Engineer: Which surface of the target, a YlbF family regulator from an Anaerolineae bacterium, does this minibinder cover?

Target: MELTPEIKTAALDLVEAMKQDATIRRFLAAKEAVENDPQVSALETQLIELYQNLIARQQQGERLSEEEIQAFNSLRYQLRVHPLIAQRENALAQIKPYLAQISDEISYALGIDYTTLADAQCSGGCA

Starting binder: FPFSLEKFYKKVAEIAKKFGGSTFAEPALKLILDIAEYLEENIDPNSENYEEEVADYFDKVIDWIFKAL

Predicted structure:
Amino acid sequence: MELTPEIKTAALDLVEAMKQDATIRRFLAAKEAVENDPQVSALETQLIELYQNLIARQQQGERLSEEEIQAFNSLRYQLRVHPLIAQRENALAQIKPYLAQISDEISYALGIDYTTLADAQCSGGCA
Amino acid sequence: FPFSLEKFYKKVAEIAKKFGGSTFAEPALKLILDIAEYLEENIDPNSENYEEEVADYFDKVIDWIFKAL
Repeated sequence: MELTPEIKTAALDLVEAMKQDATIRRFLAAKEAVENDPQVSALETQLIELYQNLIARQQQGERLSEEEIQAFNSLRYQLRVHPLIAQRENALAQIKPYLAQISDEISYALGIDYTTLADAQCSGGCA
Repeated sequence: FPFSLEKFYKKVAEIAKKFGGSTFAEPALKLILDIAEYLEENIDPNSENYEEEVADYFDKVIDWIFKAL
């Protein structure tokens, strides 16, 4: 199912209101810092391209060399510990609980679980 | 499944309190209400895939929000 124009408009209104919140602004600033750093941006692009290359070659039956695997893991680790990447991921982790809490409250009010398939509340079916 | 506006507005007030009077609480609840109305009109609650279809649609909305941020 595709998003309706009405839902897209409501989501954009939410985004504009979220941009006024200090926690959201911290995430947006951290995201922008990553995007504007030419070294970090290049490393992320390089990791994505390397990953795609390795996966495509492996799917074709090619055995990847130890050197290629080590280069990929080194780059992935370098990005994972990079201060700008860590700052972005930490800021993102801080806003996720608010969204999950809203989803849980709405799911409870409607008697459905919007966020899980296997652990959905089993009204009528679990007895 | 039952839907009650009085019950829903009570939940809205609780969510707004948890956000500490956040300026985006009211738009968030409007968006979620619009999603719930769409899902109620377009997905059969007796479908075997009901929960999966709901989860998939909600994931698309979240993805749109993050892309717009």

Analyst: A largely hydrophobic face formed by the target's N-terminal stretch, from Met1 to about Met18, and the helix running through Tyr98, Glu105 and Ile106. All structures and outcomes here are computed, and none has been checked by experiment.

Engineer: The first round changes the binder's Ser22 to Asp and Ile65 to Val. Ser22 sits in a loop with no steady target contact, and Ile65, in helix 3, grazes the target's Ala11, Leu14, Val15 and Met18. What happens?

Analyst: The design ranks about the same, so the start remains the incumbent, our best so far. Val65 rests on the target's Ala11, while Asp22 finds no partner.

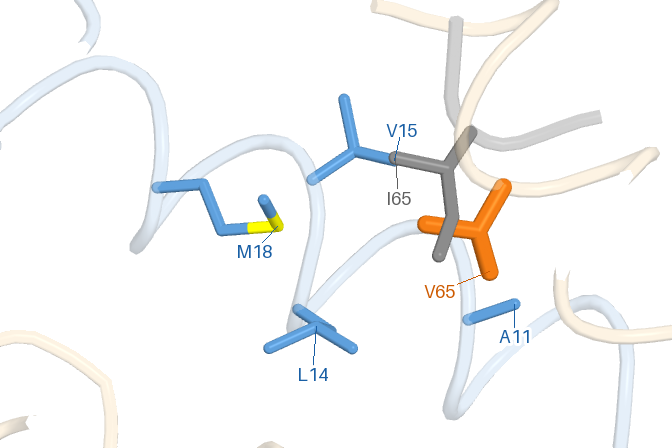
Ile65 to Val near the target's Ala11, Leu14, Val15 and Met18, with the old side chain gray, the new one orange and target residues blue. In every panel, a dashed line is a polar contact in that particular model; the text counts only contacts that most of the models share.

Engineer: And Ile62 to Met? This helix 3 residue has no lasting hold on the target.

Analyst: It ranks far better and becomes the incumbent. Met62 packs against the target's Ser103, and the binder's Ile32 gains Ala109 and Leu110. A longer, flexible side chain probably spans a gap that branched isoleucine cannot.

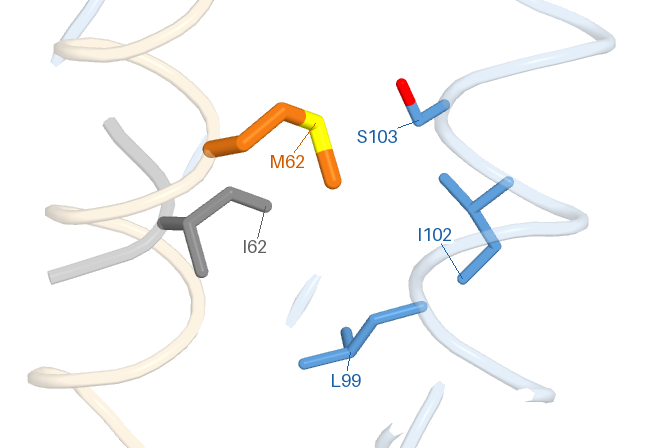
Ile62 to Met beside the target's Leu99, Ile102 and Ser103.

Engineer: Next come Ala55 to Ile, Tyr57 to Leu, Val61 to Phe and Met62 to Asn, all in helix 3. On the target, Ala55 brushes Tyr114, Tyr57 covers Met1 through Leu3 and Ile7, Val61 touches Leu3 and Ile7, and Met62 meets Ser103.

Analyst: That is a far poorer predicted binder, with no reliable placement, and it is dropped. Crowding by Phe61 or losing methionine's reach could be responsible, but the mutations cannot be separated.

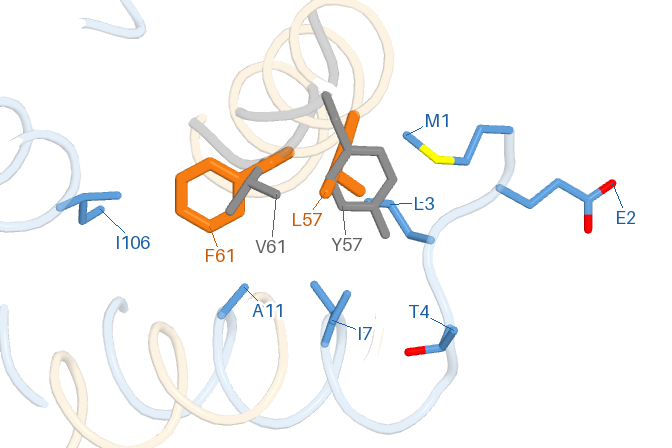
Tyr57 to Leu and Val61 to Phe around the target's Met1 through Thr4, Ile7, Ala11 and Ile106.

Engineer: What about Ile35 to Val, in helix 2? The isoleucine touches the target's Ile7 and Leu110.

Analyst: It ranks worse, so Ile35 stays. Valine keeps Ile7 but loses Leu110, suggesting that it is a carbon too short to link the two target helices.

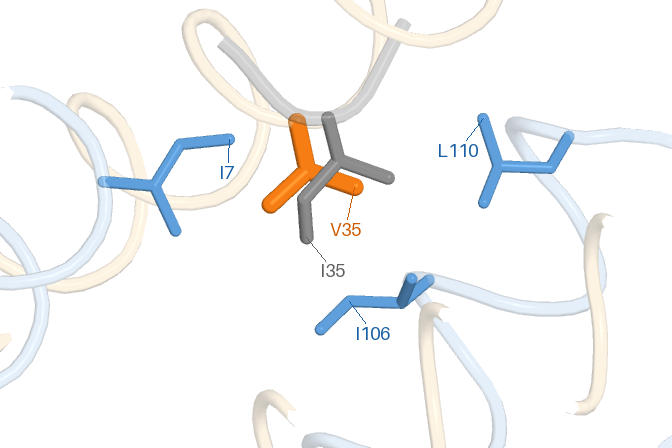
Ile35 to Val among the target's Ile7, Ile106 and Leu110.

Engineer: Now Lys11 to Val, Lys18 to Glu, Glu52 to Val and Phe58 to Leu. In helix 1, Lys11 lies against the target's Tyr108 and Ala109, and Lys18 forms a salt bridge with Glu105. Glu52 is free, while Phe58 covers Ser103, Ile106, Ser107, Leu110 and Tyr114.

Analyst: The set is predicted to impair binding and is discarded. Glu18 hydrogen-bonds to the target's Gln101 but puts negative charge beside Glu105, a plausible cost. Leu58 also loses both serines, so the blame is uncertain.

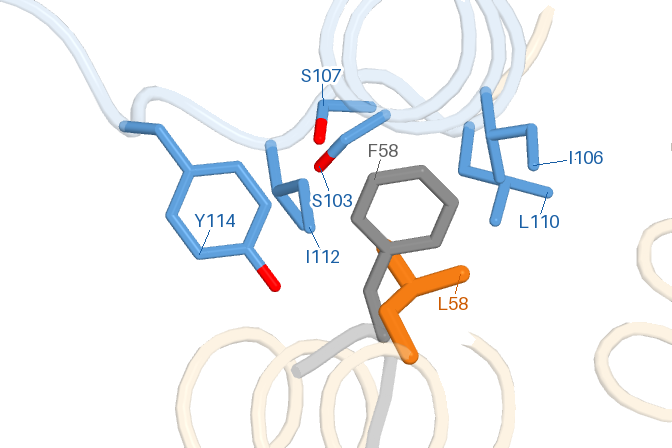
Phe58 to Leu facing the target's Ser103, Ile106, Ser107, Leu110, Ile112 and Tyr114.

Engineer: How does Ala68 to Met fare? It sits at the end of helix 3, on the target's Val15.

Analyst: The ranking hardly moves, and alanine stays. Methionine adds the target's Leu12, but the binder's Phe66 leaves Leu92, perhaps cancelling the gain.

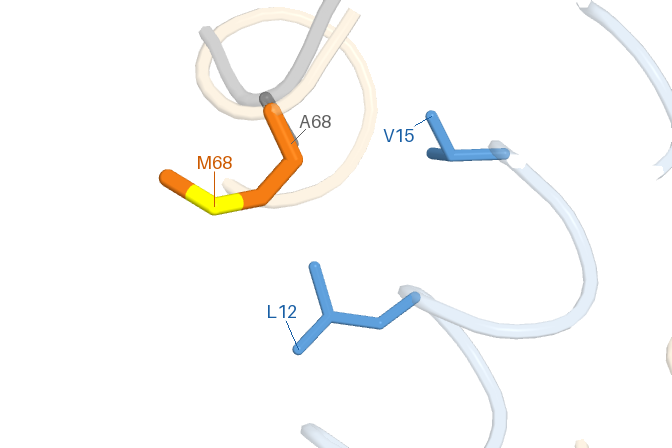
Ala68 to Met beside the target's Leu12 and Val15.

Engineer: Then Tyr38 to Leu with Glu52 to Asp? Tyr38, in helix 2, lies on the target's Met1 and Thr4, and Glu52 has no regular partner.

Analyst: This pair ranks worse and is set aside. Leu38 keeps both contacts and Asp52 makes none, so the local contacts offer little explanation.

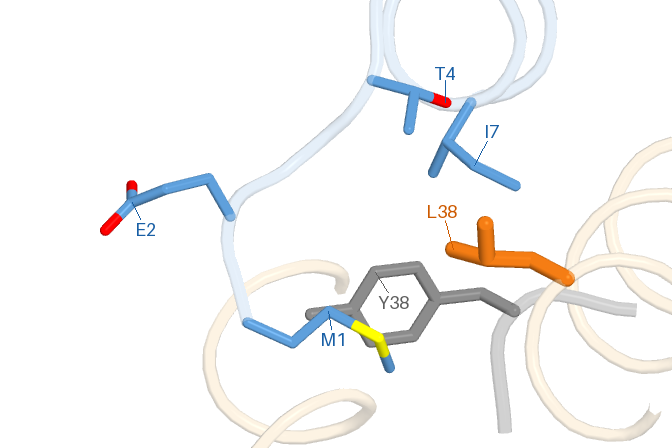
Tyr38 to Leu near the target's Met1, Glu2, Thr4 and Ile7.

Engineer: Consider Lys11 to Arg and Glu53 to Gln. Lys11 leans on the target's Tyr108 and Ala109, while Glu53 skims Met1.

Analyst: We get a better predicted binder and a new incumbent. Arg11 keeps that packing and adds a salt bridge to the target's Glu105, while Gln53 remains marginal. Arginine's reach may help, though removing an acid might too.

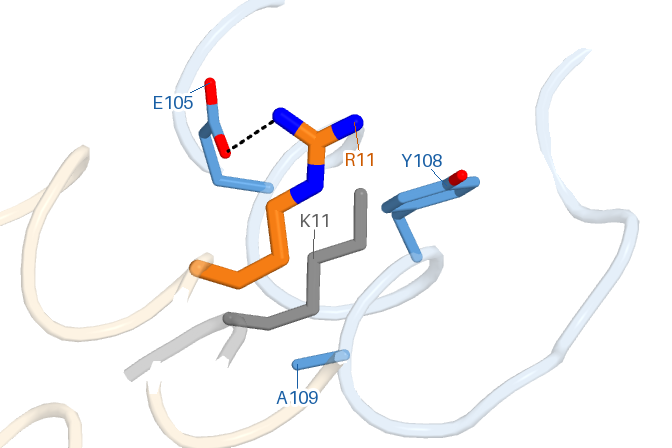
Lys11 to Arg by the target's Glu105, Tyr108 and Ala109, with the old binder overlaid on the new pose.

Engineer: What of Lys18 to Glu with Phe19 to Leu? Lys18 pairs with the target's Glu105, and Phe19 rests on Tyr98.

Analyst: The result ranks far worse, and neither is kept. Glu18 replaces a salt bridge with like charges side by side, and Leu19 loses steady contact. Repulsion is a likely contributor, since the earlier Glu18 design also suffers.

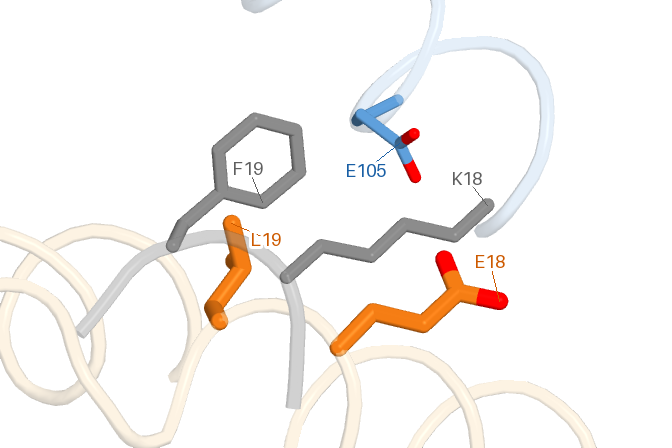
Phe19 to Leu and Lys18 to Glu near the target's Glu105, with the old binder overlaid on the new pose.

Engineer: Another round combines Phe24 to Gln, Lys30 to Arg, Leu31 to Phe and Asp59 to Phe. From helix 2, Phe24 touches the target's Leu14, Ala17 and Ile102, Lys30 touches Ala10, and Leu31 touches Ile7, Ala10 and Ala11. Asp59 hydrogen-bonds to Tyr114.

Analyst: It ranks far worse, with no dependable pose, so the incumbent stands. A polar residue on a hydrophobic patch, or a ring forced against small alanines, could each hurt, but neither is isolated.

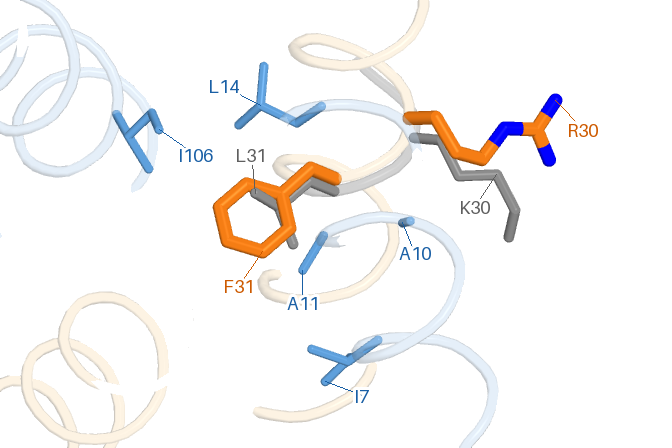
Leu31 to Phe and Lys30 to Arg near the target's Ile7, Ala10, Ala11, Leu14 and Ile106.

Engineer: And Ala28 to Leu with Trp64 to Phe? Ala28, in helix 2, hardly reaches the target's Leu14. Trp64, in helix 3, contacts Leu3, Lys8 and Leu12 and hydrogen-bonds to the Lys8 backbone.

Analyst: Together they are predicted to improve binding, and both carry forward. Leu28 touches the target's Leu14 and Ile106, apparently filling space between the helices. Phe64 gives up the hydrogen bond but adds Ala11. Either could supply the gain.

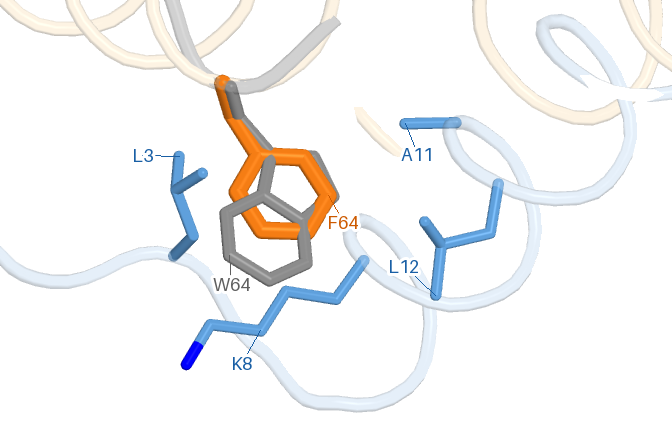
Trp64 to Phe against the target's Leu3, Lys8, Ala11 and Leu12.

Engineer: Next are Pro2 to Arg, Lys18 to Arg, Phe19 to Leu and Phe58 to Ile. Pro2 has no stable contact, Lys18 and Phe19 both meet the target's Glu105, and Phe58 spans Ser103, Ile106, Ser107, Ile112 and Tyr114.

Analyst: This ranks better and takes over as incumbent. Arg18 preserves the salt bridge, Ile58 settles on the target's Ile106, Ser107 and Leu110, and Arg2 and Leu19 make little or no contact. Credit cannot be assigned, but Leu19 is tolerable here, which points further toward Glu18 in the earlier pair.

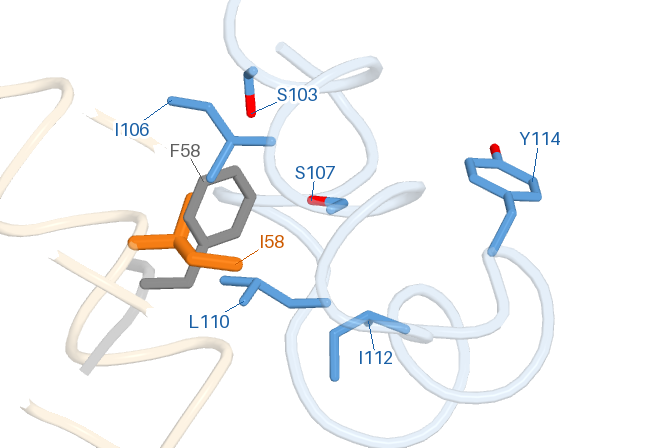
Phe58 to Ile facing the target's Ser103, Ile106, Ser107, Leu110, Ile112 and Tyr114.

Engineer: What does Ile32 to Phe do? This helix 2 residue sits against the target's Ile106 and Ala109.

Analyst: It makes a far poorer predicted binder, so isoleucine stays. Phe32 keeps both partners, but the binder's Leu28 loses Glu105 and Ile106, and Ile35 loses Ile7. The ring probably wedges its neighbors away from the target.

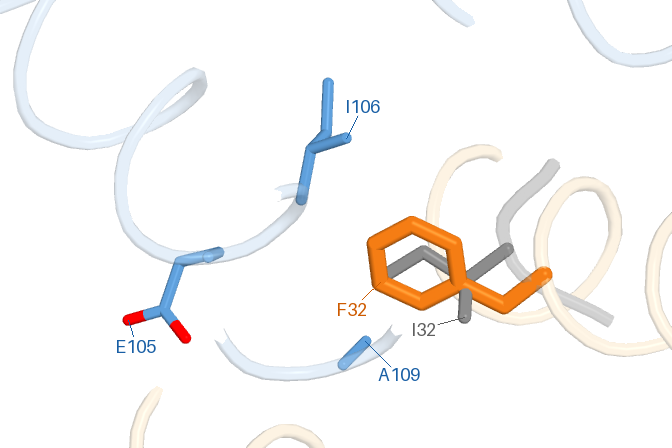
Ile32 to Phe by the target's Glu105, Ile106 and Ala109.

Engineer: How about Ala55 to Ile alone? The alanine now just grazes the target's Leu117.

Analyst: It ranks level with the incumbent and is not adopted. Ile55 reaches the target's Ile112 without evident benefit, so it seems an unlikely sole cause of the earlier helix 3 setback.

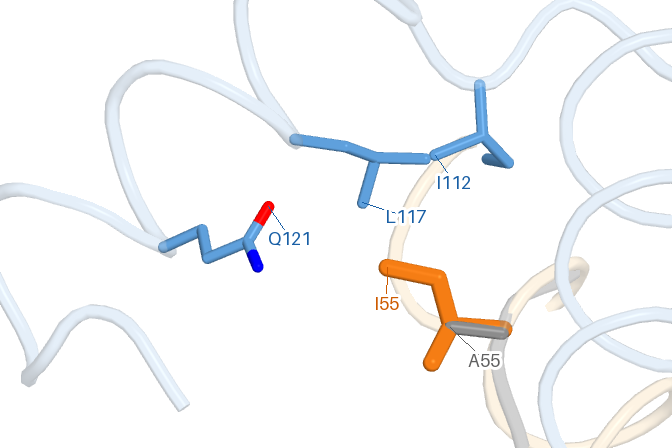
Ala55 to Ile near the target's Ile112, Leu117 and Gln121.

Engineer: And Tyr57 to Ser? The tyrosine covers the target's Met1, Glu2, Leu3 and Ile7 and hydrogen-bonds to the Glu2 backbone.

Analyst: Predicted binding is essentially unchanged, and Tyr57 is retained. Serine keeps only Met1. New contacts elsewhere may compensate, including a salt bridge from the binder's Arg11 to the target's Asp113.

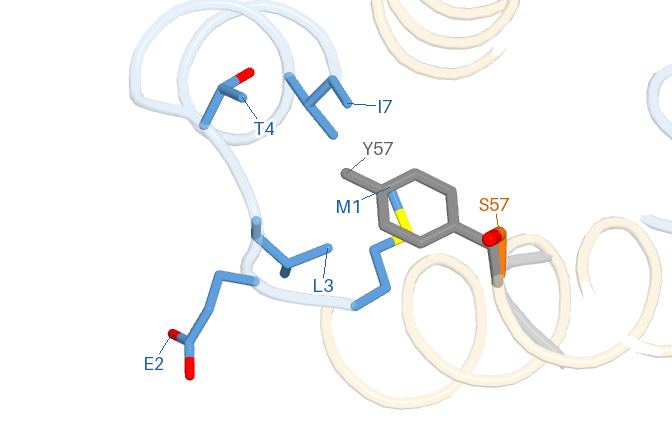
Tyr57 to Ser beside the target's Met1 through Thr4 and Ile7.

Engineer: What about Ile58 to Leu, where isoleucine touches the target's Ile106, Ser107 and Leu110?

Analyst: The two rank about equally, so the incumbent holds. Leucine trades Ser107 for Tyr114 and keeps the other two, suggesting that either aliphatic shape suits this patch.

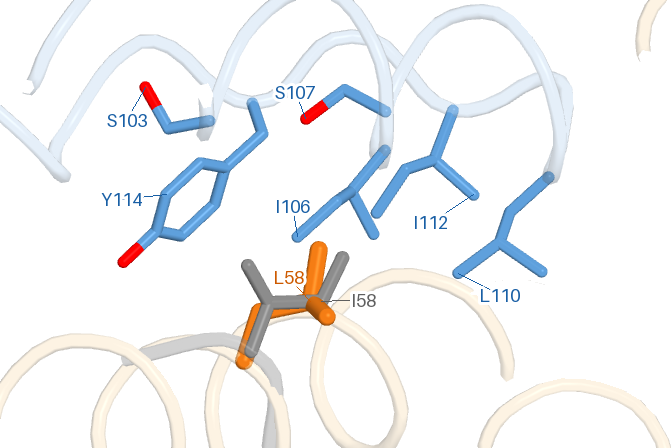
Ile58 to Leu facing the target's Ser103, Ile106, Ser107, Leu110, Ile112 and Tyr114.

Engineer: Which design comes out best overall?

Analyst: The one carrying Arg2, Arg11, Arg18, Leu19, Leu28, Gln53, Ile58, Met62 and Phe64. It ranks far better than the start, with a confidently predicted interface.

Final binder: FRFSLEKFYKRVAEIAKRLGGSTFAEPLLKLILDIAEYLEENIDPNSENYEEQVADYIDKVMDFIFKAL

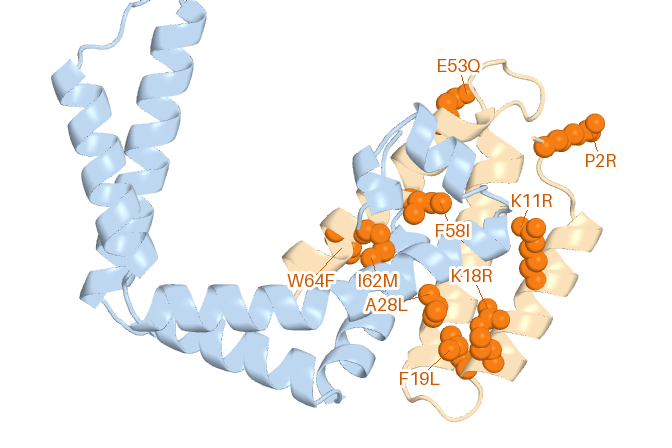
The final complex, with the target pale blue, the binder pale orange and side chains that differ from the start as orange spheres.

Engineer: So what does this target want from a binder?

Analyst: The predictions favor well-fitted hydrophobic side chains. The clearest cases are the binder's Met62, reaching the target's Leu99, Ile102 and Ser103, and its isoleucines at 32 and 35, against Ile106 and Ile7 respectively. Binder position 58 accepts isoleucine or leucine. Leu28, Phe64 and positive residues at 11 and 18, near the target's Tyr108 and Glu105, are favored too, though only as parts of combined changes.

The predictions argue against a bulky ring at binder position 32, a shorter side chain at 35 and, less directly, an acid at 18. Extra bulk at 55 or 68 adds contacts without improving predicted binding.